Fitting a nanobody to a YunC family protein

The site on this YunC family protein from Desulfonatronospira sp. poses a problem of mixed chemistry. A loop with exposed backbone runs between two helical stretches, one carrying adjacent positive and negative charges, the other glutamines and a leucine. A binder has to cover the greasy parts without stranding the polar ones. All the complexes described here are computer models, and every binding outcome is a prediction drawn from them, not a measurement.

Target sequence: MEECGQVIIDGKTYRYVDFPTPRTKLLVIRGGKGILGCGYFNMSVAEKIDEALAIVRGVQSVEDMLEAEVRKVSPAARELGVTPGMTGRQAMQLMA

Starting nanobody, 112 residues: EVQLVESGGGLVQAGGSLRLSCVASGIGANLDRTAWYRQPPGNERDWVATIVGDKLIYADSVKGRFTVSRDNAKNTLYLQMNSLEPEDTATYYCWDFRRKIWGQGTLVTVSS

This is the structural model for those sequences.
């Protein structure tokens, strides 16, 4: 419960991780084709492994992630139509 | 070779409506993964809306005013723009994000 959960986005269920650290949280929502991650995620790693990754910042909950603006997008996520300026919710719809 | 051609731009008064078209042509052409962008004078291209399959996603600045539709028989994507405002003035482009190709654009000018 505290570390893993589910969220419904546009009628589809997605799993997420909400793992507290001593100073903040590690947050990620898993889609079928890619992931929406918090600022801890490394875009260079995503590029090397061809992961579809969209990064949001300044988030403290899964709900925050869905409302936040996407700031960085990996090449694989861009091919799915994800672009900076979308909300995390919109990005998750494209990575479903 | 696939090509995208936008049309329907012009001068319109604030509060008015305009419908843009993007026609895809060439072998294998389709509009299954396409977006509308706009470039205001002197600025960068801004995302407007995306269509993937039957999913329609809009930028907050146009949500409720703009509608995307697709006619697969004509290989045409439409952007219906209602309640136009002067800040909607821009060159509008369609973008095929699978093939990474842009159209040439169509200019929309919204006067006060």
């Amino acid at each position: 419960m505290e570390e893993c959960g589910q969220v419904i986005i546009d009628g589809k269920t997605y799993r997420y991780v909400d793992f507290p650290t001593p100073r903040t949280k590690l947050l990620v929502i898993r889609g079928g084709k890619g992931i929406l991650g918090c600022g801890y995620f490394n875009m260079s790693v995503a590029e090397k492994i061809d992961e579809a990754l969209a990064i949001v910042r300044g988030v403290q909950s899964v709900e925050d992630m869905l409302e936040a603006e996407v700031r960085k997008v990996s090449p694989a996520a861009r091919e799915l139509g994800v672009t900076p300026g979308m909300t995390g919710r919109q990005a998750m719809q494209l990575m479903a | 070779e696939v090509q995208l051609v936008e049309s329907g731009g012009g001068l319109v008064q604030a509060g008015g409506s305009l419908r843009l078209s993007c026609v895809a042509s060439g072998i294998g052409a389709n509009l299954d993964r396409t977006a509308w962008y706009r470039q205001p004078p002197g600025n960068e291209r801004d995302w407007v809306a995306t269509i993937v399959g039957d999913k329609l996603i809009y930028a907050d600045s146009v949500k409720g005013r703009f509608t995307v539709s697709r006619d697969n028989a004509k290989n045409t994507l439409y952007l219906q723009m209602n309640s136009l405002e002067p800040e909607d003035t821009a060159t509008y482009y369609c973008w095929d994000f699978r093939r990474k190709i842009w159209g040439q654009g169509t200019l929309v000018t919204v006067s006060s």

Numbering is sequential along each chain and follows no antibody scheme. At the outset, the binder's framework residue Trp47 lies against target Thr83 and Met86. In CDR2, Val52 touches target Leu94, Ile57 touches Gln90 and Leu94, and Tyr58 makes a backbone hydrogen bond to Gln90. In CDR3, Phe97 rests on target Leu80 and Gly81, and Lys100 forms a salt bridge with Glu79. A script chooses the mutations, and each round is built on and compared with the best design so far.

Round 1. With I57R in CDR2, the starting design is predicted to remain the better binder. Ile57 lies against target Gln90 and Leu94, whereas the arginine variant finds no dependable placement. A charge probably sits poorly on this uncharged, partly greasy patch, and the mutation is dropped.

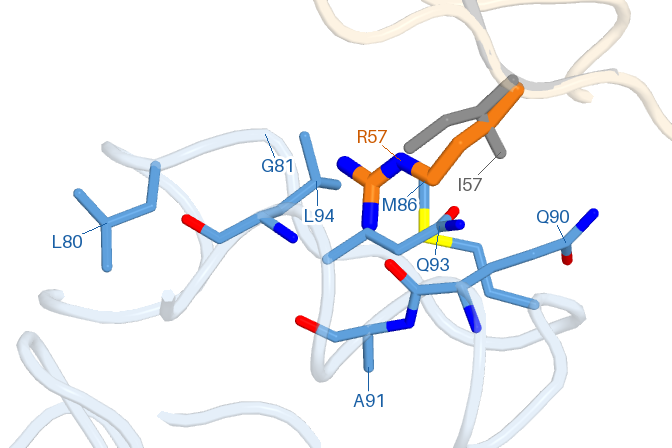
I57R overlaid on the earlier pose near target Met86, Gln90 and Leu94, with the old side chain gray, the new one orange and target residues blue. Each close-up shows one of several predicted models, with close polar atoms joined by dashes; the discussion ignores those that don't recur across predictions.

Round 2. T50V+I57Y+Y58F, all in CDR2, is expected to impair binding. Beforehand, Thr50 grazes target Met86, Ile57 covers Gln90 and Leu94, and the Tyr58 backbone bonds to Gln90. The combination removes hydroxyls at 50 and 58 and adds one at 57. Its docking is too uncertain to show which change matters, and none is kept.

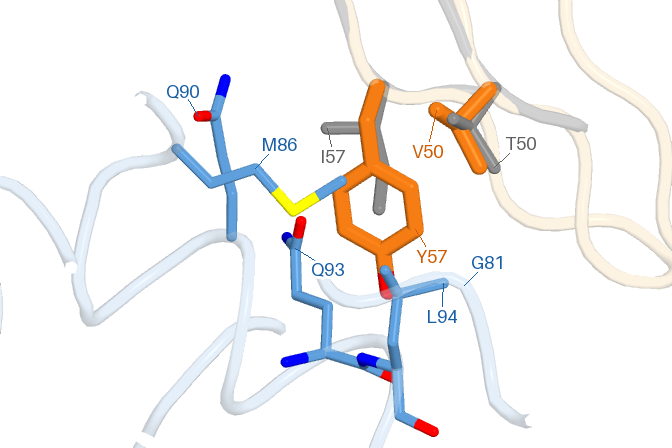
I57Y and T50V overlaid on the earlier pose near target Gly81, Met86, Gln90 and Leu94.

Round 3. I57F is predicted to be favorable for binding. The phenylalanine retains isoleucine's contacts with target Gln90 and Leu94 and also reaches Met86 and Gln93. A broad nonpolar ring seems well suited to lying across methionine, leucine and the aliphatic stems of the glutamines. This becomes the best design so far.

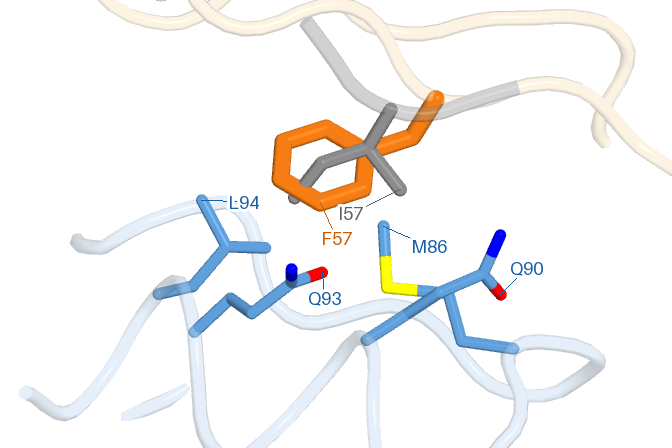
I57F beside target Met86, Gln90, Gln93 and Leu94.

Round 4. Carrying F57S, the binder is expected to attach much less firmly. The ring that spans target Met86, Gln90, Gln93 and Leu94 gives way to a short polar group, and the model no longer settles on a clear binding mode. Serine presumably leaves the patch uncovered, so Phe57 stays.

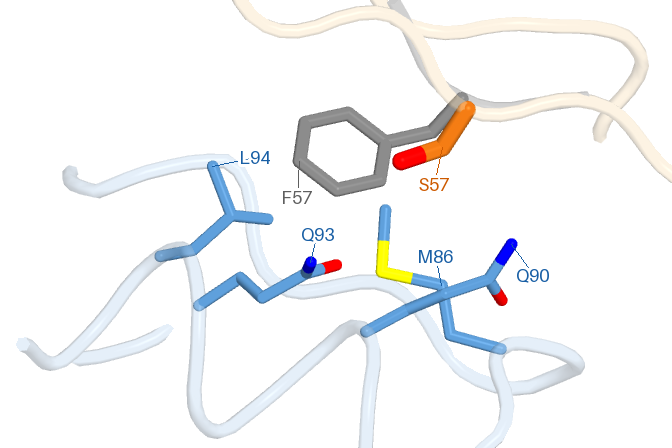
F57S overlaid on the earlier pose near target Met86, Gln90, Gln93 and Leu94.

Round 5. With V52I in CDR2, the predicted affinity falls sharply. Val52 rests against target Leu94, and the isoleucine variant cannot be placed with confidence. The two side chains differ by only a methylene group, which suggests there is very little spare room here. Valine is retained.

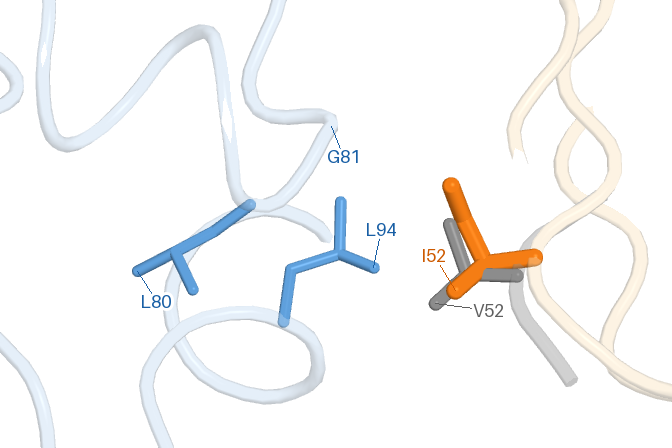
V52I beside target Leu80, Gly81 and Leu94.

Round 6. If F57Y+Y58W+F97H is adopted, the prediction leaves the best design so far well ahead. In that design, Phe57 covers the patch around target Leu94, Tyr58 only skims Gln90, and Phe97 in CDR3 lies on Gly81. The variant makes two of these rings more polar and enlarges the other, and it yields no reliable complex. The loss cannot be assigned to any one mutation, and all are discarded.

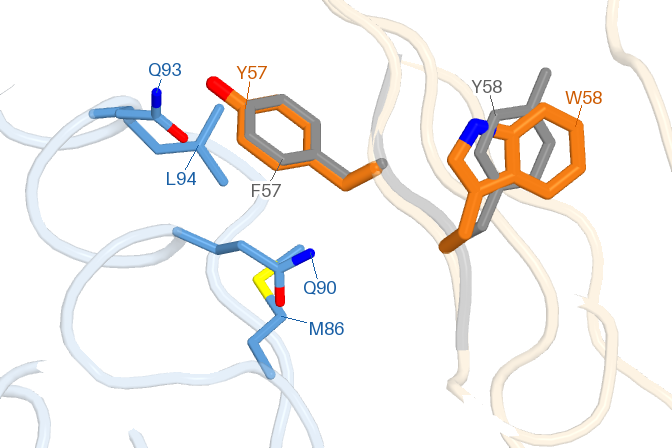
F57Y and Y58W overlaid on the earlier pose near target Met86, Gln90, Gln93 and Leu94.

Round 7. F97L is predicted to improve binding by a wide margin. Leucine keeps the contact with target Gly81 and adds a backbone hydrogen bond to Arg78. The surrounding interface shifts too: binder Tyr37 bonds to the backbone of target Pro84, Arg33 meets Glu79, and Trp47 reaches Gln90, while Lys100 gives up its salt bridge to Glu79. My reading is that the smaller side chain lets CDR3 settle closer to the target loop. Leu97 is carried forward.

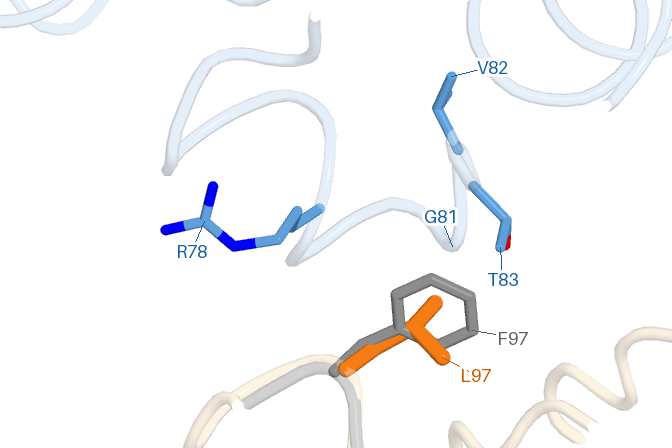
F97L near target Arg78, Gly81, Val82 and Thr83, with the old binder overlaid on the new pose.

Round 8. K55L in CDR2 is computed to be strongly unfavorable for binding. Lys55 has no persistent contact with the target, and leucine only brushes target Leu94. An exposed charge is traded for a greasy group with little to bury itself against, but the contacts do not explain so large a loss. The mutation is not taken up.

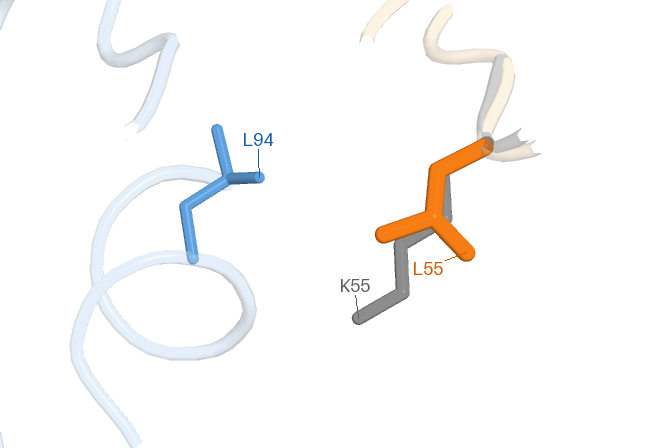
K55L beside target Leu94.

Round 9. Carrying R33K in CDR1, the binder is predicted to attach about as firmly as before. Both side chains lie against target Glu79 and hydrogen-bond to its backbone. Lysine adds a salt bridge to the same glutamate, while binder Trp95 loses contact with target Pro84. Either long, basic residue apparently serves, and Arg33 remains.

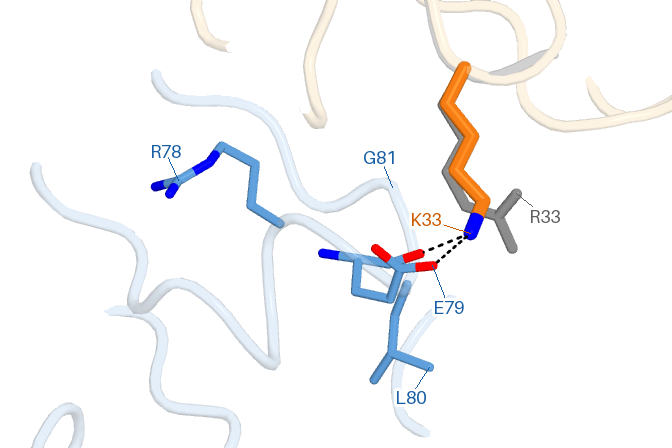
R33K beside target Arg78, Glu79, Leu80 and Gly81.

Round 10. With K55L+R98K+K100N, the modelled affinity rises. In CDR3, Lys100 sits against target Arg78, positive beside positive, and asparagine keeps that contact without the charge. Arg98 has a salt bridge to target Glu79, whereas Lys98 only grazes Arg78 and Glu79. Leu55 again just brushes target Leu94. Binder Trp95 and Leu97 now press on Arg78, and Leu97 also on Thr83, although Trp47 leaves Thr83 and Gln90, and Phe57 leaves Gln93. Relief of repulsion is a plausible reason for the gain, but neither CDR3 mutation is tested alone. All three are carried forward, including the K55L that fared badly by itself.

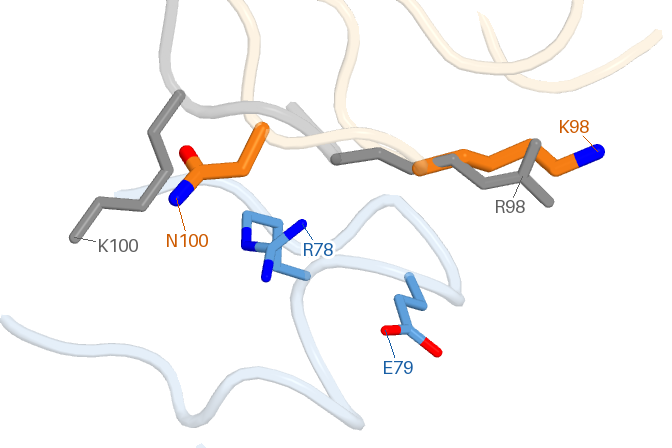
R98K and K100N beside target Arg78 and Glu79.

Round 11. If N100L goes ahead, the best design so far is expected to stay the stronger binder. Leucine contacts target Arg78 just as asparagine does. Binder Trp47 gains target Thr83 and Gln90, and Thr50 gains Met86, but Trp95 and Leu97 both come off Thr83. A neutral polar group may be a better neighbor for the arginine than a hydrocarbon is. Asn100 stays.

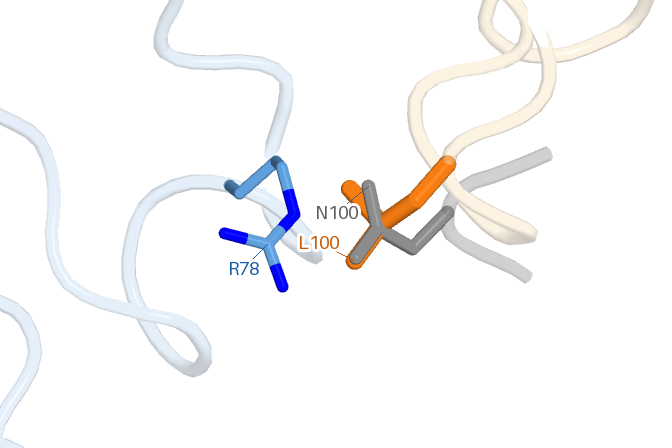
N100L beside target Arg78.

Round 12. F57L is predicted to make little difference to binding. Leucine holds target Gln90 and Leu94 but lets go of Met86. Small changes elsewhere run both ways: binder Tyr37 bonds to target Thr83 in place of Thr50, and Leu55 settles on Leu94, while Arg33 packs less against Glu79. In this background, position 57 seems to need a well-shaped hydrophobe more than it needs aromaticity. With no gain, Phe57 is retained.

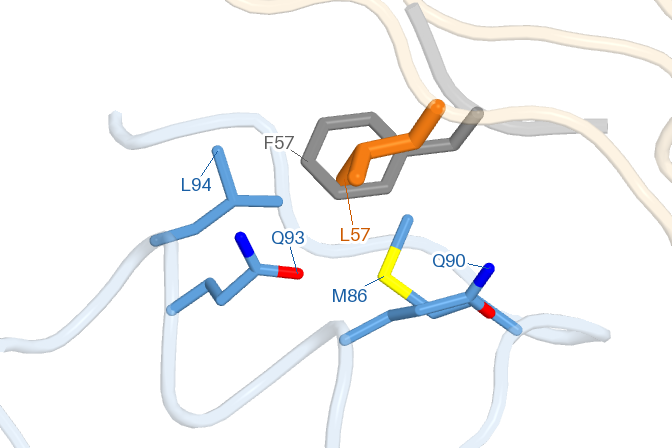
F57L beside target Met86, Gln90, Gln93 and Leu94.

Round 13. V52W is predicted to be highly unfavorable for binding. Tryptophan keeps valine's contacts with target Gly81 and Leu94, reaches Leu80 and hydrogen-bonds to its backbone. Meanwhile, binder Arg33 loses both its packing and its hydrogen bond at target Glu79. Taken with the isoleucine result, this suggests that extra bulk at 52 disturbs the fit, whatever it gains locally. Val52 stays.

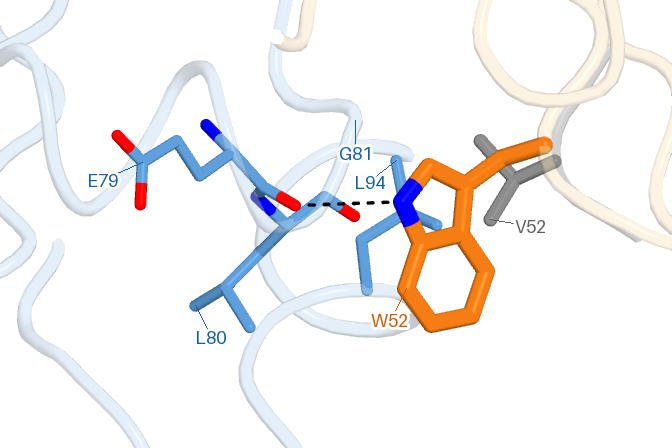
V52W beside target Glu79, Leu80, Gly81 and Leu94.

Round 14. Carrying R99L in CDR3, the binder is expected to attach with roughly equal firmness. Arginine and leucine alike make only glancing contact with target Arg78. The position appears too peripheral for its charge to matter much, and Arg99 is left in place.

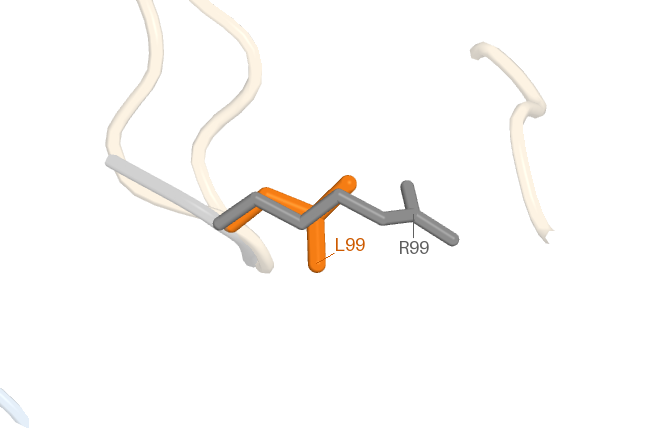
Close-up of R99L, with no target residue near enough to be drawn.

Round 15. With F57L+L97F+K98R, the computed affinity falls. Leu57 gives up target Met86, Phe97 reproduces leucine's contacts with Arg78, Gly81 and Thr83, and Arg98 restores the salt bridge to Glu79. However, binder Trp95 comes away from target Pro84, Asn100 from Arg78, and Arg33 packs less against Glu79. Since F57L alone is about neutral, suspicion falls on the CDR3 pair, and round 7 points toward the ring at 97 without proving it. The set is rejected.

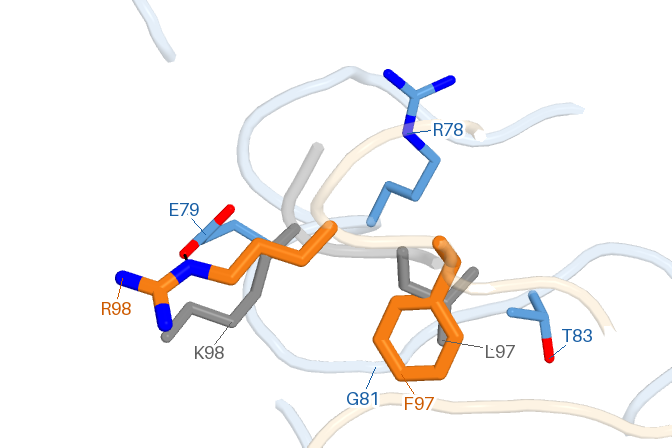
L97F and K98R beside target Arg78, Glu79, Gly81 and Thr83.

Round 16. If T50S is made, the best design so far keeps the predicted advantage. Thr50 hydrogen-bonds to target Thr83, whereas serine merely skims Thr83 and Met86, and binder Trp95 loses Pro84. Both residues have a hydroxyl, so threonine's methyl group may be what holds it in position. Thr50 is kept.

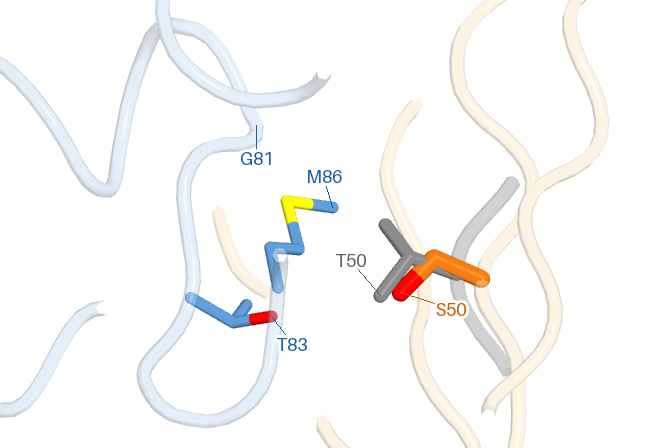
T50S beside target Gly81, Thr83 and Met86.

Round 17. L55I+L97F+N100K is expected to impair binding severely. Ile55 loses the faint touch on target Leu94. Phe97 trades Thr83 for Glu79 and forfeits the backbone hydrogen bond to Arg78, while Lys100 leaves Arg78 for a salt bridge with Glu79. Binder Arg33 shifts its hydrogen bond from Glu79 to Leu80 and ends up near the like charge of target Lys33, and Tyr37 loses its bond to Pro84. The polar network seems to slip as a whole, though no single mutation can be blamed. None is adopted.

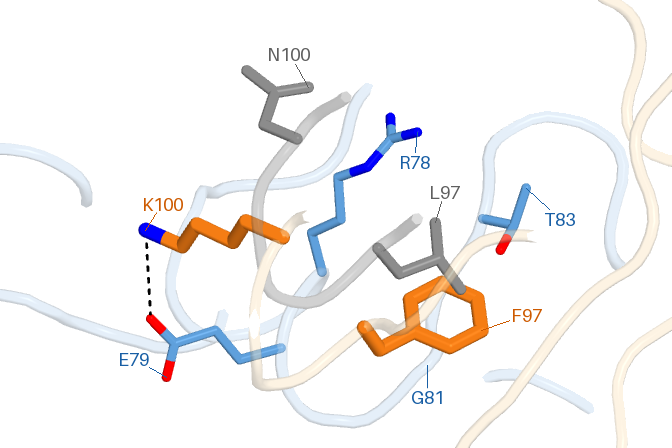
L97F and N100K beside target Arg78, Glu79, Gly81 and Thr83.

The best design overall is the one from round 10, carrying K55L+I57F+F97L+R98K+K100N. It is predicted to bind far better than the start, and its interface is modelled with confidence.

Final sequence: EVQLVESGGGLVQAGGSLRLSCVASGIGANLDRTAWYRQPPGNERDWVATIVGDLLFYADSVKGRFTVSRDNAKNTLYLQMNSLEPEDTATYYCWDLKRNIWGQGTLVTVSS

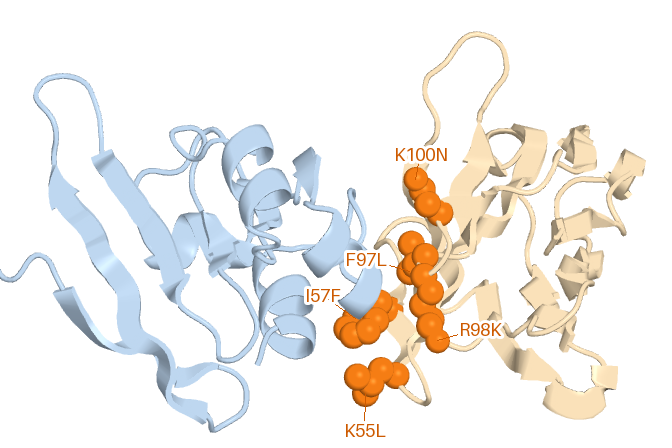
The final complex, with the target pale blue, the binder pale orange and the side chains that differ from the start as orange spheres.

For this target, the predictions favor close nonpolar packing edged by hydrogen bonds. Binder position 57 does best with phenylalanine, or leucine in the later background, over target Gln90 and Leu94. Position 52 needs the compact valine against Gly81 and Leu94. At 97, leucine is preferred to phenylalanine, lying across Arg78, Gly81 and Thr83 with a backbone bond to Arg78.

Around this core, the models favor arginine or lysine at 33 to reach the backbone of target Glu79, threonine at 50 to bond with Thr83, and a neutral polar asparagine at 100 beside Arg78. Binder Tyr37 bonds to the Pro84 backbone, Trp47 covers Gly85 and Met86, and Trp95 covers Arg78, Thr83 and Pro84, although none of these three is tested by mutation. Position 99 appears tolerant, while the effect of leucine at 55 seems to depend on the mutations accompanying it.

The predictions argue against a charged or small polar residue at 57, anything bulkier than valine at 52, and probably a positive charge pressed against target Arg78. They also give no reason to chase salt bridges to Glu79: no variant that adds one comes out ahead, and the last two improvements each give one up.